The binder covered a patch of an OmpA family protein from Burkholderiales where several loops meet a helix. This surface mixes exposed glycines, prolines and leucines with arginines and glutamates, offering both nonpolar and charged partners.

Target sequence: MEHDIMNPTRKLLVTTLAAMAAGLAGATAMAADFGTRTPDVKELVEALTPPERTRGIAIVGASAATKTNASMQVGFELGSAQVMARDHVKLERLAQALKSETLRDYRYEVIGHTDSTGPLPLNMRLSKERAESVVAYLSKQGVDASRIVADGKGPHELLNKQRPEAAENRRVEVRLIR

Starting minibinder: MKVSEEDKKIIKELEEILKELEAIQYALLYILDKYPEDEEMKKLANKALYLSSDIYWMINDEVQRRKRR

Predicted complex (target, then binder):
């Protein structure tokens, strides 16, 4: 059990550091998730640029809290893995970002995600096949196929763990490999 | 509030439909595993799984929407 004989300065310092760490991790994660919004190319480049390129100096000790990724909800045609026409602009802008001078030398994984509902084998299958469709679309837009790989993680990496069945968990994530 | 009780009844009925869809999805997955050499059945089962998944998510989204009201 904690007691209050800890001096006020140390108590404030510990509280401040915890708040800064939580804020940094939360801000990085939230900035990387665009939800249903269509990000512009600059936002995608910033989200997908490793920290040492973006800031000039990587923040020491924050590497585990600063993932280089971008997530967005992408709709698919009924009964299909084909990306819905209204969301083509999201992938066009993503392709433009991936072909930019800033990002063209990096490799990325395109990861499909589902919510927690329904059969696990189906979710694993669907997430992979829809990620493959996104990769195929990006390749048609001129992204070098050797730079992008598809993966499906089903419900294993929920965006919102407090609402595991929510639609926002059904998303596409682009994640830096190396 | 009568709207709250009405939503509870509708949610219950929709959740029963989700259970039936899940059973169909498992049966289709079983067919895919059991008959790996039947390419035409695999094409049919895969198409049915995609359609059933779309329907499942539509209904589940409505269930979640009503639970948040």
């Amino acid at each position: 059990m904690e007691h209050d004989i800890m001096n006020p300065t140390r108590k404030l310092l510990v509280t401040t550091l915890a708040a800064m760490a939580a804020g940094l991790a939360g801000a990085t994660a939230m900035a990387a998730d665009f939800g249903t919004r269509t990000p512009d190319v600059k936002e995608l480049v910033e989200a997908l640029t490793p920290p040492e390129r973006t800031r000039g100096i990587a923040i020491v000790g924050a590497s585990a809290a600063t993932k280089t990724n971008a997530s967005m909800q992408v709709g698919f045609e009924l009964g299909s893995a084909q990306v819905m026409a209204r969301d083509h602009v999201k992938l066009e802008r993503l392709a433009q970002a991936l072909k930019s001078e800033t990002l063209r030398d990096y490799r990325y994984e395109v990861i499909g995600h589902t919510d927690s509902t329904g059969p696990l084998p189906l979710n694993m299958r669907l997430s992979k096949e829809r990620a493959e469709s996104v990769v195929a679309y990006l390749s048609k837009q001129g992204v070098d196929a050797s730079r992008i790989v598809a993966d499906g993680k089903g419900p294993h990496e929920l965006l919102n763990k407090q609402r595991p069945e929510a639609a926002e968990n059904r998303r596409v994530e682009v994640r830096l490999i190396r | 509030m009568k709207v709250s009780e009405e939503d509870k009844k509708i949610i219950k009925e929709l959740e029963e439909i989700l259970k039936e869809l899940e059973a169909i999805q498992y049966a289709l997955l079983y067919i895919l595993d059991k008959y790996p050499e039947d390419e035409e059945m695999k094409k049919l089962a895969n198409k049915a799984l995609y359609l059933s998944s779309d329907i499942y998510w539509m209904i589940n989204d409505e269930v979640q929407r009503r639970k948040r009201r």

The binder met the patch with its first two helices. Below, positions up to 69 are the binder's, and higher numbers are the target's. All structures and effects were computed, not measured, with each effect reflecting how well a modelled interface was rated. Each mutant was made from, and compared with, the working design, the best one so far.

## D54R/N60Y

D54R/N60Y gave a large predicted loss, and the complex could not be modelled reliably. On helix 2, D54 had formed a salt bridge with the target's R130 and a hydrogen bond to the G79 backbone, while N60 bonded to the E165 backbone. An arginine facing R130 would replace attraction with repulsion, although the bulky tyrosine may also have contributed.

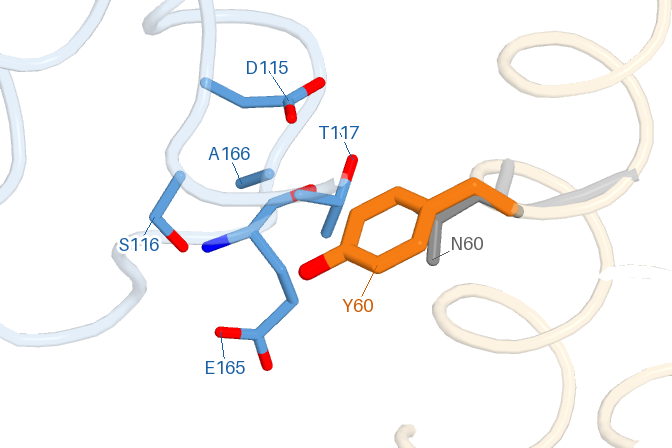
N60Y laid onto the earlier pose near T117 and E165, with the old side chain gray, the new one orange and target residues blue. Each close-up shows one of several predicted models, with close polar atoms joined by dashes; a bond that most other predictions lack is treated as absent in the text.

## Y56L/R68K

Y56L/R68K left computed binding about the same. On helix 2, leucine kept the tyrosine's contact with the target's T117 and G118 but lost its hydrogen bond to the G118 backbone, suggesting that this bond was dispensable. K68 remained a positive charge beside R163. Neither substitution was kept.

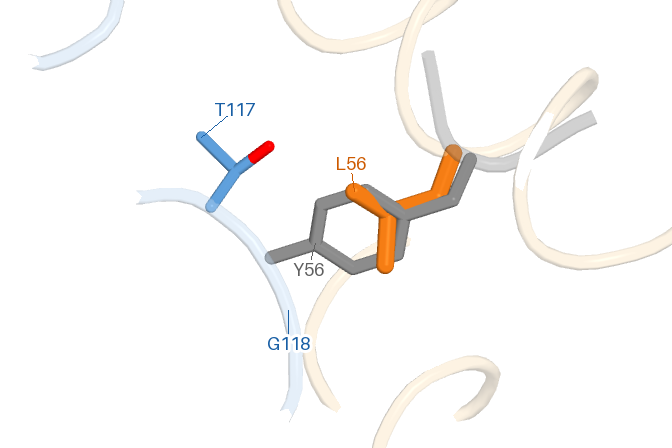
Y56L beside the target's T117 and G118.

## Y50N/W57R

Y50N/W57R was expected to reduce affinity. Y50 had spread across the target's G79, S80, A81, L126 and E129; asparagine retained only G79 and the hydrogen bond to E129. W57 had rested against T114, L126 and R170, whereas arginine reached only the similarly charged R170. Losing both aromatic surfaces from helix 2 probably outweighed the surviving bond.

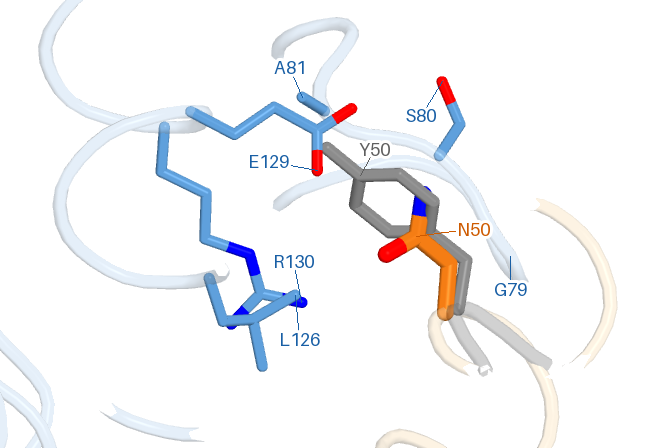
Y50N near the target's G79, S80, A81, L126 and E129.

## L29V/N60Q

Computed binding went down with L29V/N60Q, and the binder's placement became uncertain. L29, on helix 1, had lain against the target's P121 and L122, which the shorter valine might struggle to reach. Glutamine lengthened the side chain that had bonded to E165, so either change could have been responsible.

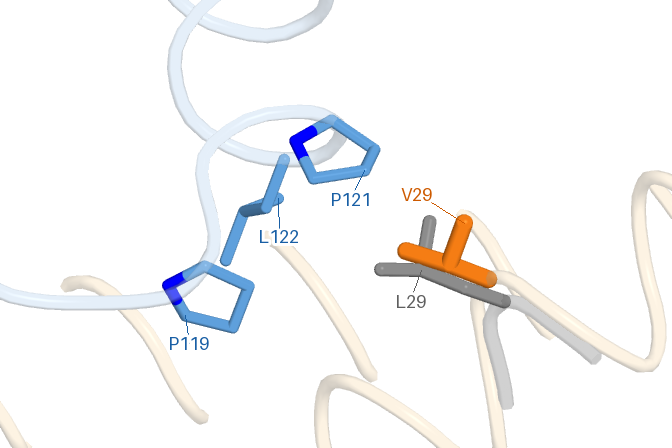
L29V near the target's P119, P121 and L122.

## L32S/K47Y

L32S/K47Y made no appreciable difference to predicted affinity. L32 on helix 1 had only grazed the target's R125. Serine hydrogen-bonded to it, and the binder's D33 added a salt bridge, while position 47 on helix 2 stayed marginal to G79. These new polar contacts may merely have replaced interactions with water, and the starting sequence remained the working design.

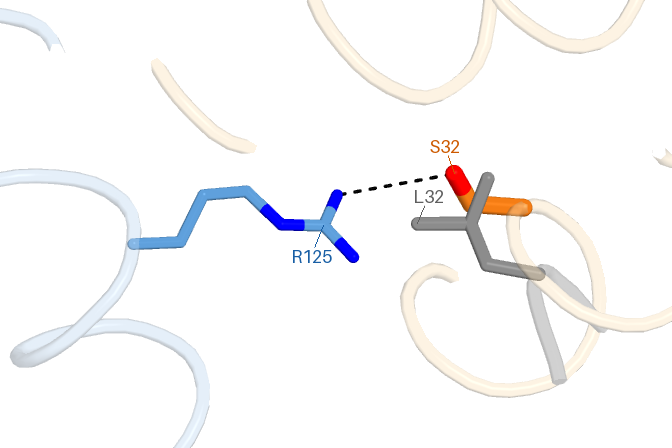
L32S beside the target's R125.

## Y26K/L29Q

Y26K/L29Q was predicted to diminish binding and yielded no dependable arrangement of the chains. Y26 had covered the target's P119, next to the contact of L29 with P121 and L122. Proline rings pair well with aromatic and aliphatic groups, so two polar replacements plausibly suited this ridge poorly.

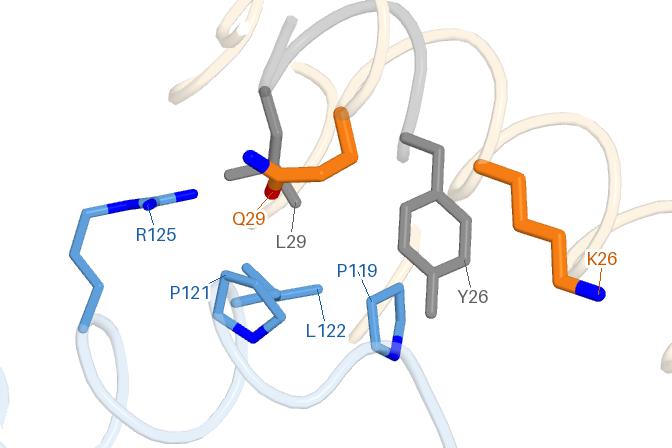
Y26K and L29Q near the target's P119, P121, L122 and R125.

## E22A/L29A

With E22A/L29A, computed binding fell sharply. E22 on helix 1 had rested on the target's G118 and P119, and L29 on P121 and L122. Two alanines would leave much of that surface uncovered, though the model was too uncertain to show it.

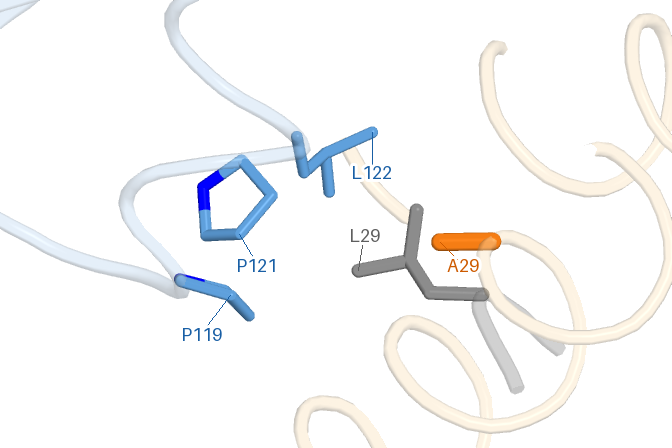
L29A near the target's P119, P121 and L122.

## E22K/D61F

A predicted loss followed E22K/D61F, again without a trustworthy complex. Lysine reversed the charge beside the target's G118 and P119, and phenylalanine removed the acid on helix 2 that had paired with R170. The missing salt bridge was a plausible cause, but was not tested alone.

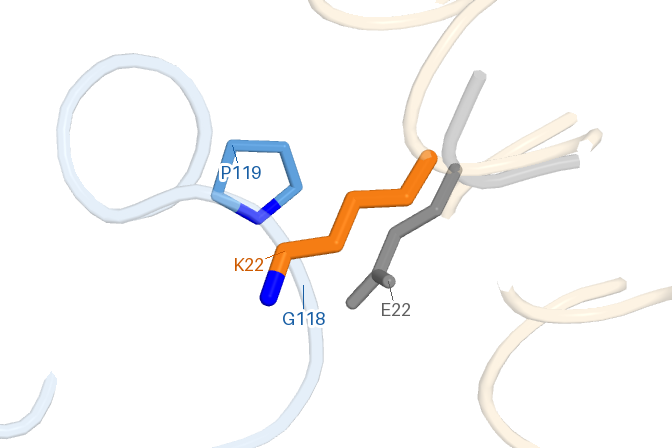
E22K near the target's G118 and P119.

## E22D/L29F

E22D/L29F was expected to reduce affinity greatly, and the binding mode was unresolved. Aspartate preserved the charge near the target's P119 but shortened the reach; phenylalanine stayed nonpolar but added bulk against P121 and L122. Shape therefore seemed to matter on helix 1, beyond charge or hydrophobicity.

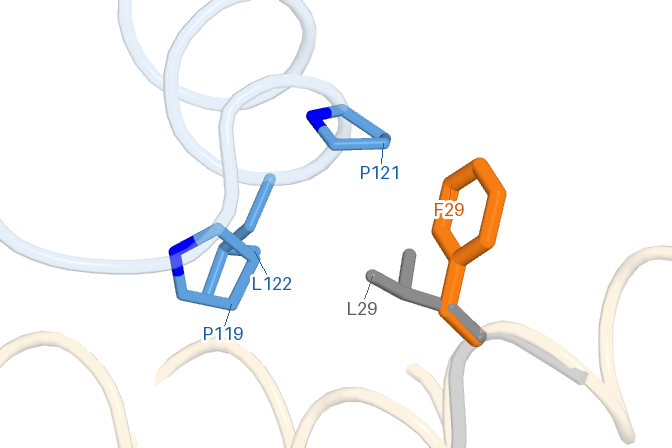
L29F laid onto the earlier pose near the target's P119, P121 and L122.

## Y50H/N60Q

Y50H/N60Q was predicted to boost binding and became the working design. Histidine kept the tyrosine's contacts with the target's G79, S80, A81 and L126, and its hydrogen bond to E129, using a smaller ring. Q60 gave up the bond to the E165 backbone and settled against T117, while the binder's W57 gained contact with R130. The presence of N60Q here made L29V the likelier cause of their earlier joint loss.

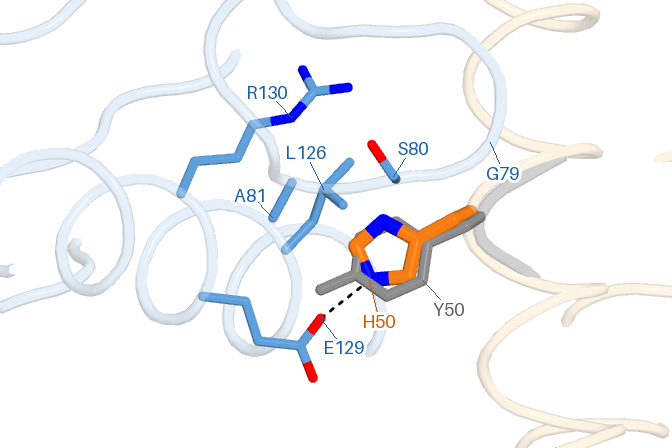
Y50H near the target's G79, S80, A81, L126 and E129.

## S53A/R68Y

Computed binding went up with S53A/R68Y, and both substitutions were carried forward. At the end of helix 2, tyrosine kept the contact with the target's R163 without placing a second positive charge there. A53 lightly brushed L122 as well as L126, which serine had already skimmed. Relief of repulsion, or removal of a hydroxyl beside leucines, could explain the gain.

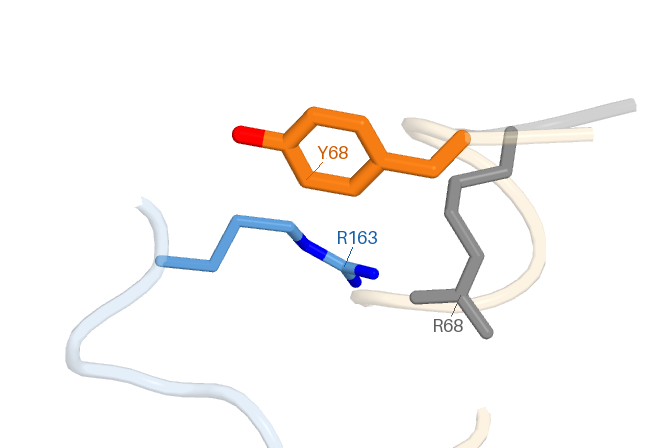
R68Y beside the target's R163.

## H50R/Y56I

H50R/Y56I produced a predicted loss. Arginine formed a salt bridge with the target's E129 but no longer covered A81 or L126. Isoleucine touched T117 and lost G118, and the binder's L29 shifted from L122 to P119. The new charge pair apparently did not compensate for the lost coverage.

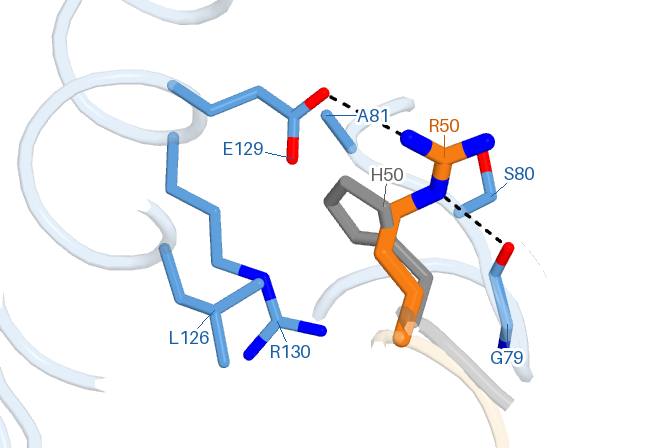
H50R near the target's G79, S80, A81, L126 and E129.

## K47Q/L49Y

K47Q/L49Y was predicted to diminish binding severely. Position 47 remained peripheral to the target's G79. On helix 2, L49 had touched L122, and tyrosine added R125, L126 and a hydrogen bond to E129. These richer contacts did not explain the result, and showed that touching more of the target need not improve a prediction.

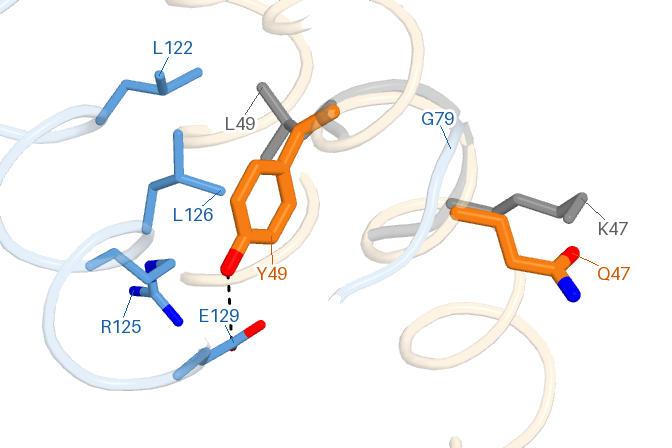
K47Q and L49Y near the target's G79, L122, R125, L126 and E129.

## P36A/Y56M

P36A/Y56M brought a large predicted gain and became the working design. Methionine kept contact with the target's T117 and exchanged G118 for L122, a leucine that neither L56 nor I56 had reached. Its flexible, unbranched chain may have suited that span. The binder's N46 gained a hydrogen bond to E129, and Q60 gained one to T117 along with contact with E165. Position 36, in a loop, had no persistent contact before or after, but an indirect effect could not be excluded.

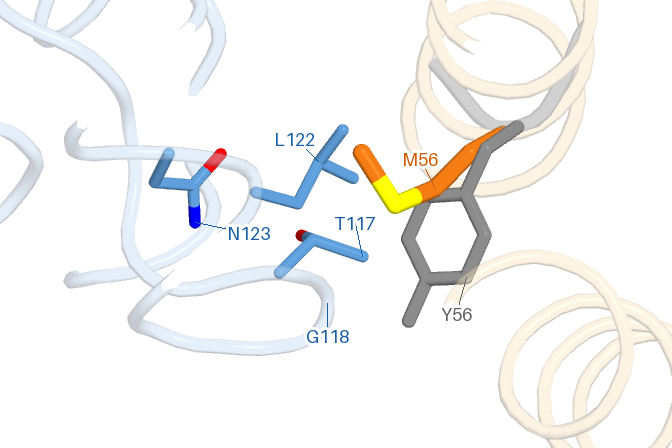
Y56M near the target's T117, G118, L122 and N123.

## L51E/Y68A

L51E/Y68A lowered computed binding. L51 on helix 2 had lain against the target's L78 and G79, and glutamate kept only G79. Alanine at 68 lost contact with R163 altogether. Each substitution uncovered part of the target, so both may have contributed.

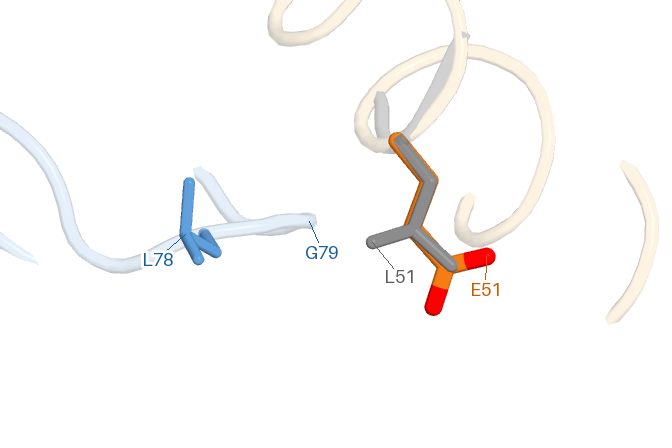
L51E near the target's L78 and G79.

## E22Q/D61S

E22Q/D61S was expected to reduce affinity. Glutamine preserved the contact with the target's P119, but serine gave up the salt bridge with R170 and hardly reached it. The binder's M56 also lost L122. Together with the earlier mutant containing D61F, this suggested a preference for an acid at 61, though position 22 changed both times.

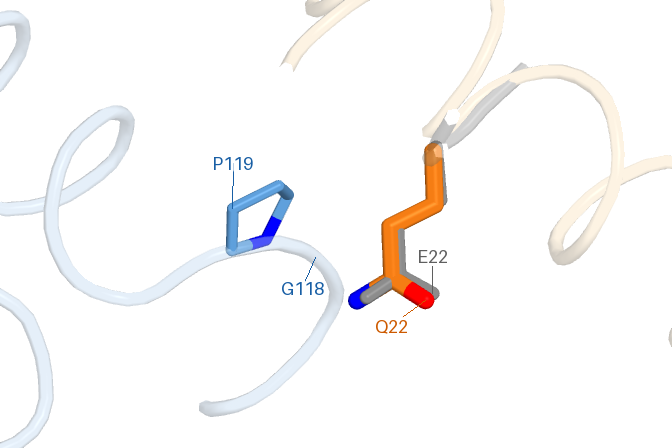
E22Q near the target's G118 and P119.

## What the predictions favored

The best design carried P36A, Y50H, S53A, Y56M, N60Q and R68Y. It had a confidently modelled interface and a large predicted gain over the start.

Final minibinder: MKVSEEDKKIIKELEEILKELEAIQYALLYILDKYAEDEEMKKLANKALHLSADIMWMIQDEVQRRKYR

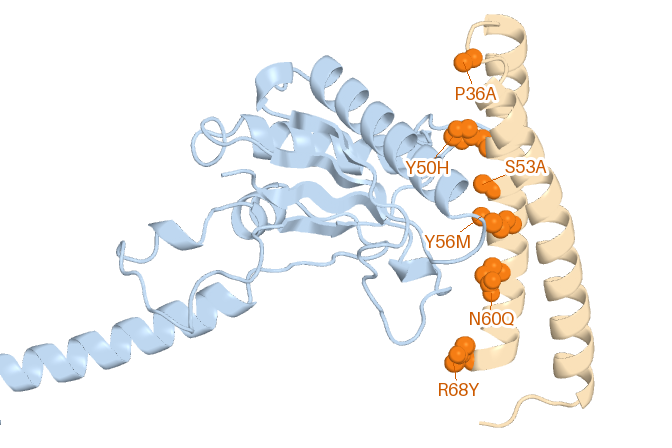
The final complex, with the target pale blue, the binder pale orange and side chains that differ from the start as orange spheres.

Because substitutions came in pairs, the preferences of single positions remain inferences. On helix 1, the predictions favored keeping E22, Y26 and L29 along the target's P119, P121 and L122. Every mutant that replaced L29 fared worse, whether the replacement was smaller, larger or polar.

On helix 2, they favored nonpolar side chains at the target's leucines: L49, A53 and the flexible M56 against L122, and L51 against L78. Rings suited the broader surfaces, with H50 covering G79 to A81 while bonding to E129, and W57 lying among T114, L126, R130 and R170. The amides of N46 and Q60 supplied hydrogen bonds to R125, E129 and T117.

The target's arginines were best met by acids or a neutral ring: D54 at R130, D61 at R170 and Y68 at R163. The predictions argued against placing positive charges opposite them, enlarging position 49 to tyrosine, or trading close surface coverage for an extra polar bond.